Designing a nanobody against an S4 domain protein

An arginine sits on a strand in the middle of this site, offering a partner both a positive charge and a long flank to lie against. It belongs to the target, an RNA-binding S4 domain-containing protein from Hyphomicrobiales.

Target sequence: MDRQRLDKWLWHARIVKTRVDAAALVAKGRVRINGMRQTSPGHAVKADDVLTIALDSRVRVLKVTGFVDRRGDAAAGRAIYADLQTPPE

Starting nanobody: EVQLVESGGGLVQPGRSLTLSCAASGSTFRYVDYGWYRQAPGKQRELVAAIIGTVIKYADSVKGRFTISRDNAKNSIYLQMNSLRPEDTALYYCARYGAGKDFYDYWGQGTQVTVSS

Computed backbone of the complex, before any changes:
């Protein structure tokens, strides 16, 4: 698997709680991919894409590192991205 | 309120270099990405280069010629433009992407770059 719908990926990564919330977040223009605002929930994301995600409480910057075929536990979600806002040690 | 001020534009010959600067002023604030965008007459505004967290993305047309950088202490971003071509002629804007509920894009007024013989 080398790509996935943006809304599905956000839900699999546990960035949002439901697939419906993921689609709404994208449609509201709260997600940028590689610096460009994306409003299509079905837009494909690929490995190495960098997402900026404006949530109500905070903004996340994530690099896509993988994909899963189901929503798993929290560890499975964290395994498909790298958090780019945390500076290295 | 955030204010973005671009500087460094001008008229230059093809093959020359320019450095654009963008200082952010106003209150202390958090934002997550910065970008340089450009708009030529009759065309849509396009991304030139962006700093997104710790990652940098460039438009294909400028890769290898332009370099974006950031100085967090000065709250500034820069665009080094080398090997300028007439096709780079445009009004260059810096922008930053706000966080939280306001979800604002903040834009500068633009600085003109003209590359001509």
């Amino acid at each position: 698997m080398d790509r996935q719908r943006l809304d599905k990926w956000l839900w699999h990564a546990r960035i949002v709680k439901t697939r419906v919330d993921a689609a709404a977040l994208v449609a509201k223009g709260r997600v940028r991919i590689n610096g460009m605002r994306q409003t299509s929930p079905g837009h494909a994301v690929k490995a190495d894409d960098v997402l900026t995600i404006a949530l109500d409480s905070r903004v996340r910057v994530l690099k896509v590192t993988g994909f899963v075929d189901r929503r798993g536990d929290a560890a499975a979600g964290r395994a498909i991205y790298a958090d780019l806002q945390t500076p290295p040690e | 309120e955030v204010q973005l001020v671009e500087s460094g534009g001008g008229l230059v010959q093809p093959g020359r270099s320019l450095t654009l600067s963008c200082a952010a002023s106003g209150s202390t604030f958090r934002y997550v990405d910065y970008g340089w965008y450009r708009q030529a007459p009759g065309k849509q505004r396009e991304l030139v280069a962006a700093i997104i967290g710790t990652v940098i993305k460039y438009a294909d047309s400028v890769k290898g010629r332009f370099t974006i950088s950031r100085d967090n202490a000065k709250n500034s971003i820069y665009l080094q433009m080398n090997s300028l071509r007439p096709e780079d002629t445009a009004l260059y804007y810096c922008a930053r992407y706000g966080a939280g509920k306001d979800f604002y894009d903040y834009w500068g007024q633009g600085t003109q770059v003209t590359v001509s013989s």

That arginine is target R32, and the binder initially meets it with D33, Y97 and D105. Numbering runs sequentially along each chain, not by an antibody scheme. All structures and outcomes here are computed, and none is measured. A script picks each candidate's replacements and applies them to the working design, the best binder so far.

1. Problem: What does D33L+K57S+K101Y do? Binder D33 forms a salt bridge with target R32 and a hydrogen bond with target T52. K57 rests on target V50, and K101 grazes target R30 and D56. Solution: The candidate scores below the start, with no reliable placement on the target. Losing the salt bridge may matter, but that change is not isolated.

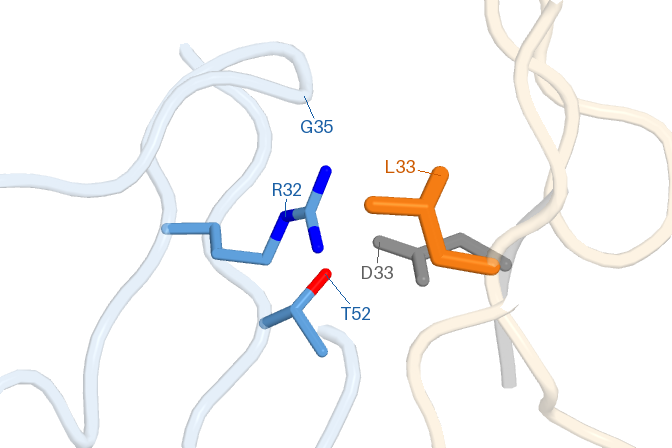
D33L overlaid on the earlier pose near target R32, G35 and T52, with the old side chain gray, the new one orange and target residues blue. In every panel, a dashed line is a polar contact in that particular model; a bond that most other predictions lack is treated as absent in the text.

2. Problem: Binder Y97, in CDR3, lies against target R32, so how does Y97E fare? Solution: It is predicted to be very harmful, and the binding geometry becomes uncertain. An acid beside arginine sounds attractive, but this position probably needs nonpolar packing more than charge.

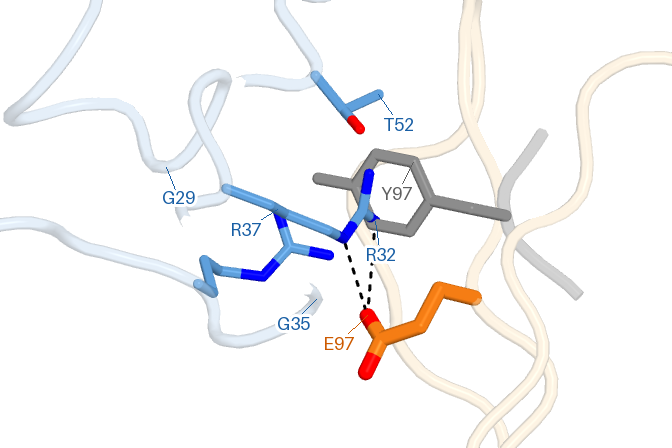
Y97E with target G29, R32, G35, R37 and T52.

3. Problem: What happens with K57Y, at the CDR2 lysine touching target V50? Solution: It scores far below the working design and finds no convincing pose. A rigid ring may fit poorly where a slender, flexible side chain lies.

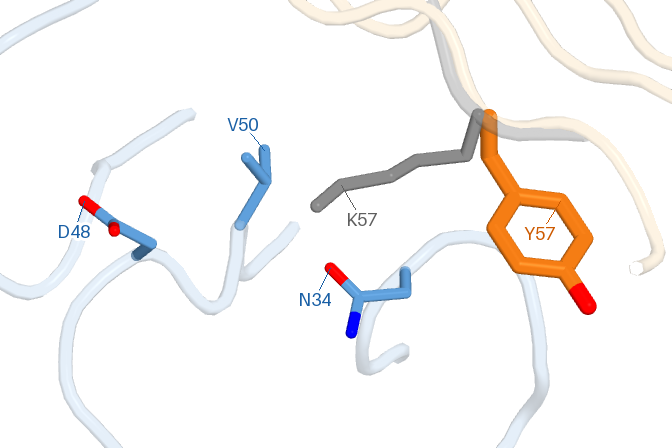
K57Y overlaid on the earlier pose near target N34, D48 and V50.

4. Problem: How about D33W+A99K+F103I? D33 pairs with target R32, A99 brushes target V59, and F103 covers target R30, R37 and A54. Solution: The set is predicted to be very harmful, leaving no trustworthy complex. Removing an acid and adding a lysine plausibly suits this arginine-rich surface badly, though the lost phenyl ring could also contribute.

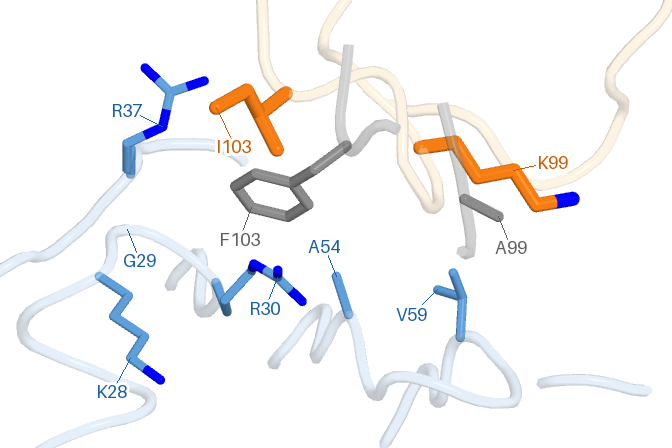
F103I and A99K with target R30, R37, A54 and V59.

5. Problem: What comes of G53T+G100T+D105E? G53 has no stable contact, G100 skims target V59, and D105 forms salt bridges with target R32 and R37. Solution: This candidate scores above the start and becomes the working design. T53 reaches target V61, T100 still only skims V59, and E105 keeps just the R37 bridge, while binder V32 leaves target V59. The added CDR2 packing may explain the gain, but no single replacement can claim it.

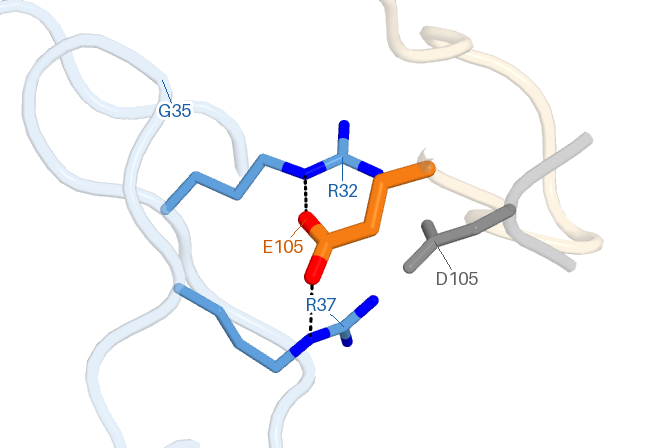
D105E with target R32, G35 and R37.

6. Problem: With binder T53 sitting against target V61, what does T53R change? Solution: It is predicted to be helpful and is carried forward. R53 keeps V61 and extends to target L84 and T86, while binder F103 gains packing against target R37. No salt bridge appears, so the benefit likely comes from arginine's reach.

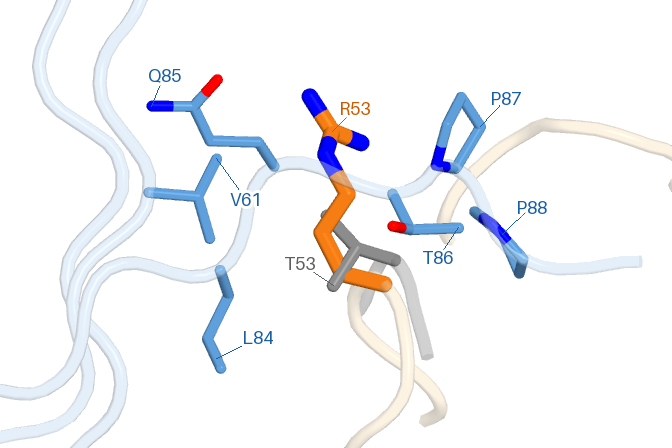
T53R with target V61, L84 and T86.

7. Problem: Where does I52T+R53F+Y104M land? I52 contacts target N34 and V50, R53 spans target V61, L84 and T86, and Y104's backbone hydrogen-bonds to target R32. Solution: It scores far below the working design. There is no dependable pose to explain why, though poorer CDR2 packing is one possibility.

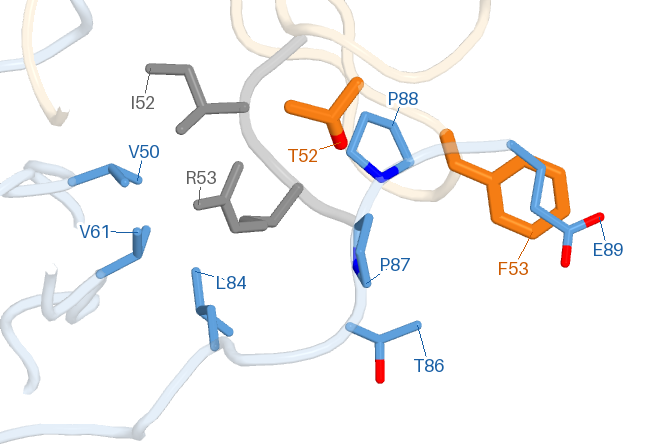
R53F and I52T overlaid on the earlier pose near target V50, V61, L84 and T86.

8. Problem: What is the effect of F103L? The phenylalanine nestles among target R30, V31, R32, R37, T52 and A54, and its backbone hydrogen-bonds to R32 and R37. Solution: The replacement is predicted to be harmful. Leucine retains packing with target R30, R32 and A54 but loses the rest, including the hydrogen bonds. New bonds from binder K101 to target R30 and D56 do not compensate. The broad, flat ring probably fills this spot better.

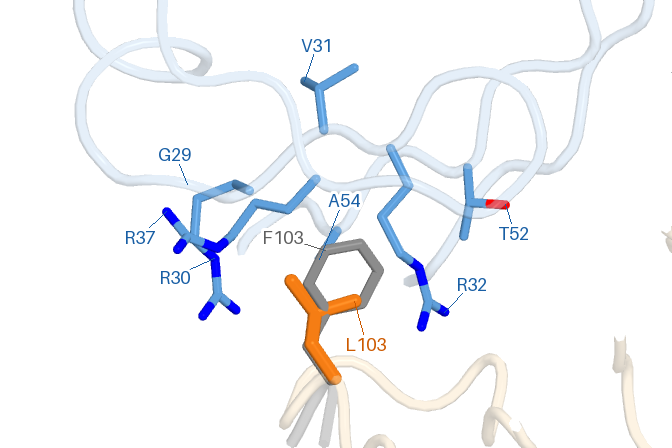
F103L with target R30, V31, R32, R37, T52 and A54.

9. Problem: How does Y97L fare, given that the tyrosine touches target R32 and G35 and hydrogen-bonds to G35's backbone? Solution: It is predicted to be harmless, scoring about level, and is not adopted. L97 still touches target G35, and its backbone bonds to target R32. Since leucine is tolerated and glutamate is not, nonpolar bulk seems more important here than tyrosine's hydroxyl.

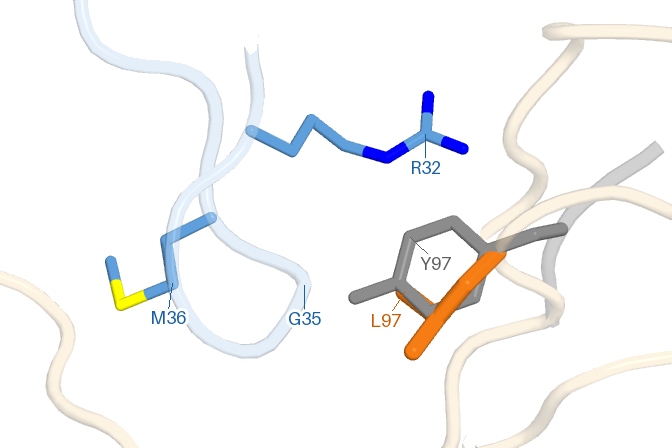
Y97L with target R32, G35 and M36.

10. Problem: What about Y97L+F103L+Y104K? All three original residues touch target R32, Y104 through its backbone. Solution: The combination scores far below the working design and cannot be placed with confidence. F103L is already costly alone, and a lysine near the target's arginines may add repulsion.

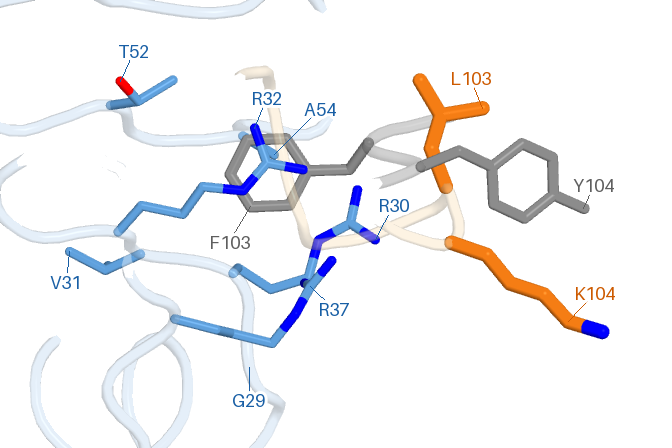
F103L and Y104K overlaid on the earlier pose near target R30, R32, R37 and A54.

11. Problem: What does Y97L+G98E+K101L do? Y97 leans on target R32 and G35, G98 has no lasting contact, and K101 grazes target S57 and V59. Solution: The set is predicted to be helpful, and all three replacements enter the working design. L97 keeps the packing, and E98's backbone bonds to target R32. L101 lies against target S57 and R58, its backbone bonding to target R30. In CDR1, the binder's own R30 and Y31 gain target E89 and T86 respectively, while binder V55 leaves target V50. Y97L alone changes little, so the gain likely involves one or both of the other replacements seating CDR3 more closely.

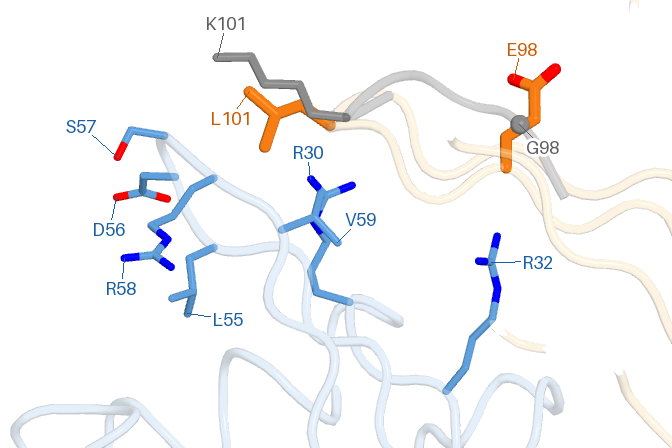
K101L and G98E with target R30, R32, S57 and R58.

12. Problem: How does R30K+K57Q+F103S compare? Binder R30 touches target T86 and forms a salt bridge with target E89. K57 meets target N34 and the backbone of D48, and F103 fills its spot beside target R32. Solution: It scores below the working design. K30 loses its contacts, and binder Y31 leaves target T86. Q57 adds a hydrogen bond to target N34, and S103 bonds to target R32 and R37 without the ring's packing. The new polar contacts apparently cannot repay the losses.

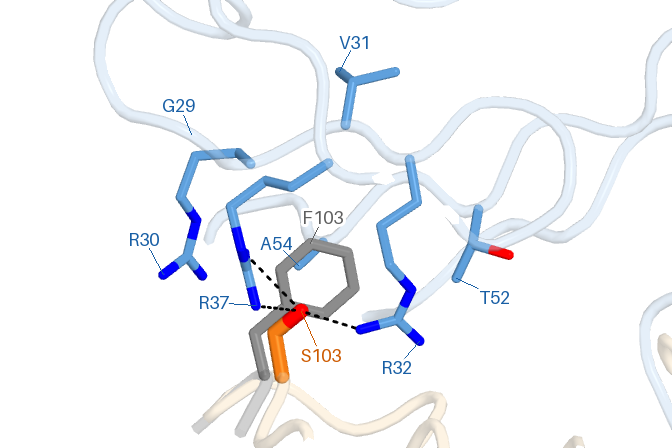
F103S with target R30, R32, R37, T52 and A54.

13. Problem: What follows from Y31H+L97V+A99I? Y31 rests on target T86, L97 on target R32 and G35, and A99 lightly touches target R32, T52 and V59. Solution: The candidate is predicted to be very harmful, and its pose is unresolved. Valine and isoleucine branch close to the backbone and might distort CDR3, but no contacts confirm this.

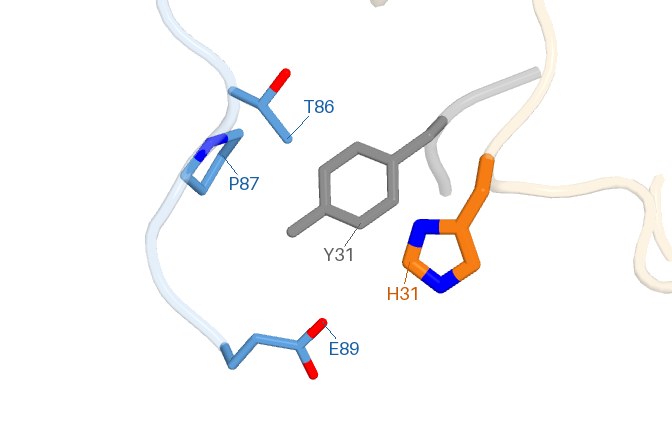
Y31H overlaid on the earlier pose near target T86, P87 and E89.

14. Problem: Where does R30M+E98Y+T100L stand? Binder R30 pairs with target E89, E98's backbone bonds to target R32, and T100 brushes target V59. Solution: It scores far below the working design, with no credible docking. Methionine cannot keep the salt bridge, although the bulkier CDR3 could equally be responsible.

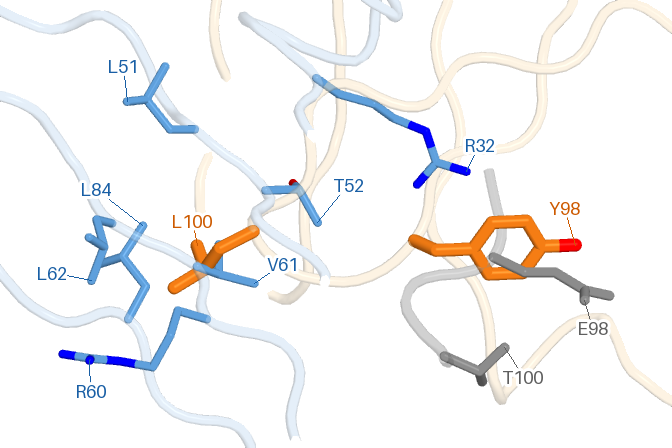
E98Y and T100L overlaid on the earlier pose near target R32, T52, R60 and V61.

15. Problem: Binder V55 lies against target L84, so what does V55A do? Solution: It is predicted to be harmless but brings no gain, so valine stays. A55 only grazes target V50 and L84, and binder Y31 and R53 lose their packing on target T86. These contacts appear to contribute little in this design.

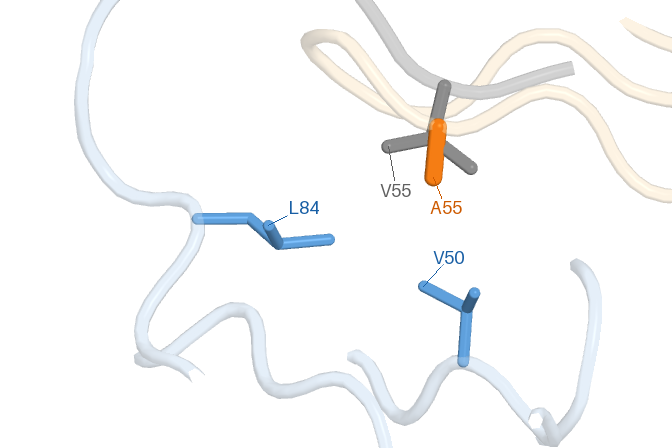
V55A with target V50 and L84.

16. Problem: What happens with V55W+L97G+A99D? V55 touches target L84, L97 covers target R32 and G35, and A99 skims target R32, T52 and V59. Solution: The set is predicted to be very harmful. W55 spreads over target V50, K63 and L84, and D99 meets target V59, but G97 hardly reaches target R32. Binder R30 and Y37 also lose their packing on target E89 and G35 respectively. Stripping the side chain from position 97 is a plausible cause, though it is not tested alone.

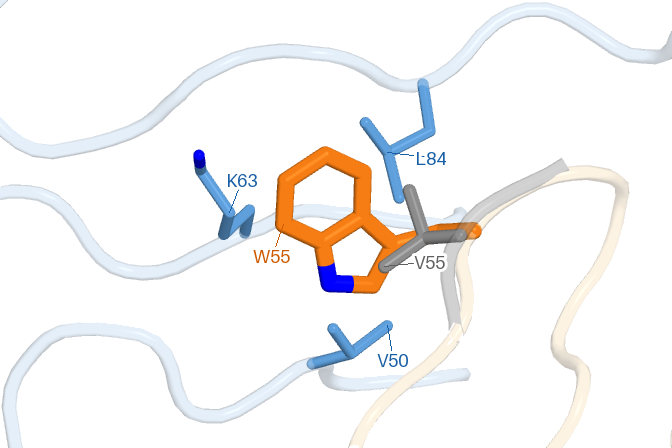
V55W with target V50, K63 and L84.

The best design overall is candidate 11, which carries G53R+Y97L+G98E+G100T+K101L+D105E. It scores far above the start, and its interface is predicted with confidence.

Final sequence: EVQLVESGGGLVQPGRSLTLSCAASGSTFRYVDYGWYRQAPGKQRELVAAIIRTVIKYADSVKGRFTISRDNAKNSIYLQMNSLRPEDTALYYCARLEATLDFYEYWGQGTQVTVSS

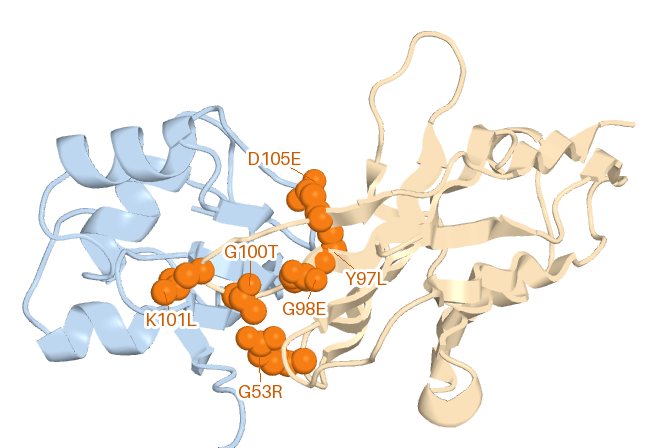
The final complex, with the target pale blue, the binder pale orange and side chains that differ from the start as orange spheres.

The predictions favor a binder whose CDR3 wraps around target R32 and R37. The clearest preferences are phenylalanine at binder position 103 and substantial nonpolar bulk, leucine or tyrosine, at 97. In the final design, binder E105 forms salt bridges with both arginines, and the backbones of 98, 103 and 104 hydrogen-bond to R32. E98, L101 and E105 are supported only as parts of combinations.

Around that core, the predictions favor a long arginine at binder position 53, reaching across target V61, while position 55 tolerates alanine. Keeping binder R30 opposite target E89 also looks prudent. They disfavor glutamate at 97, tyrosine at 57 and giving up the ring at 103.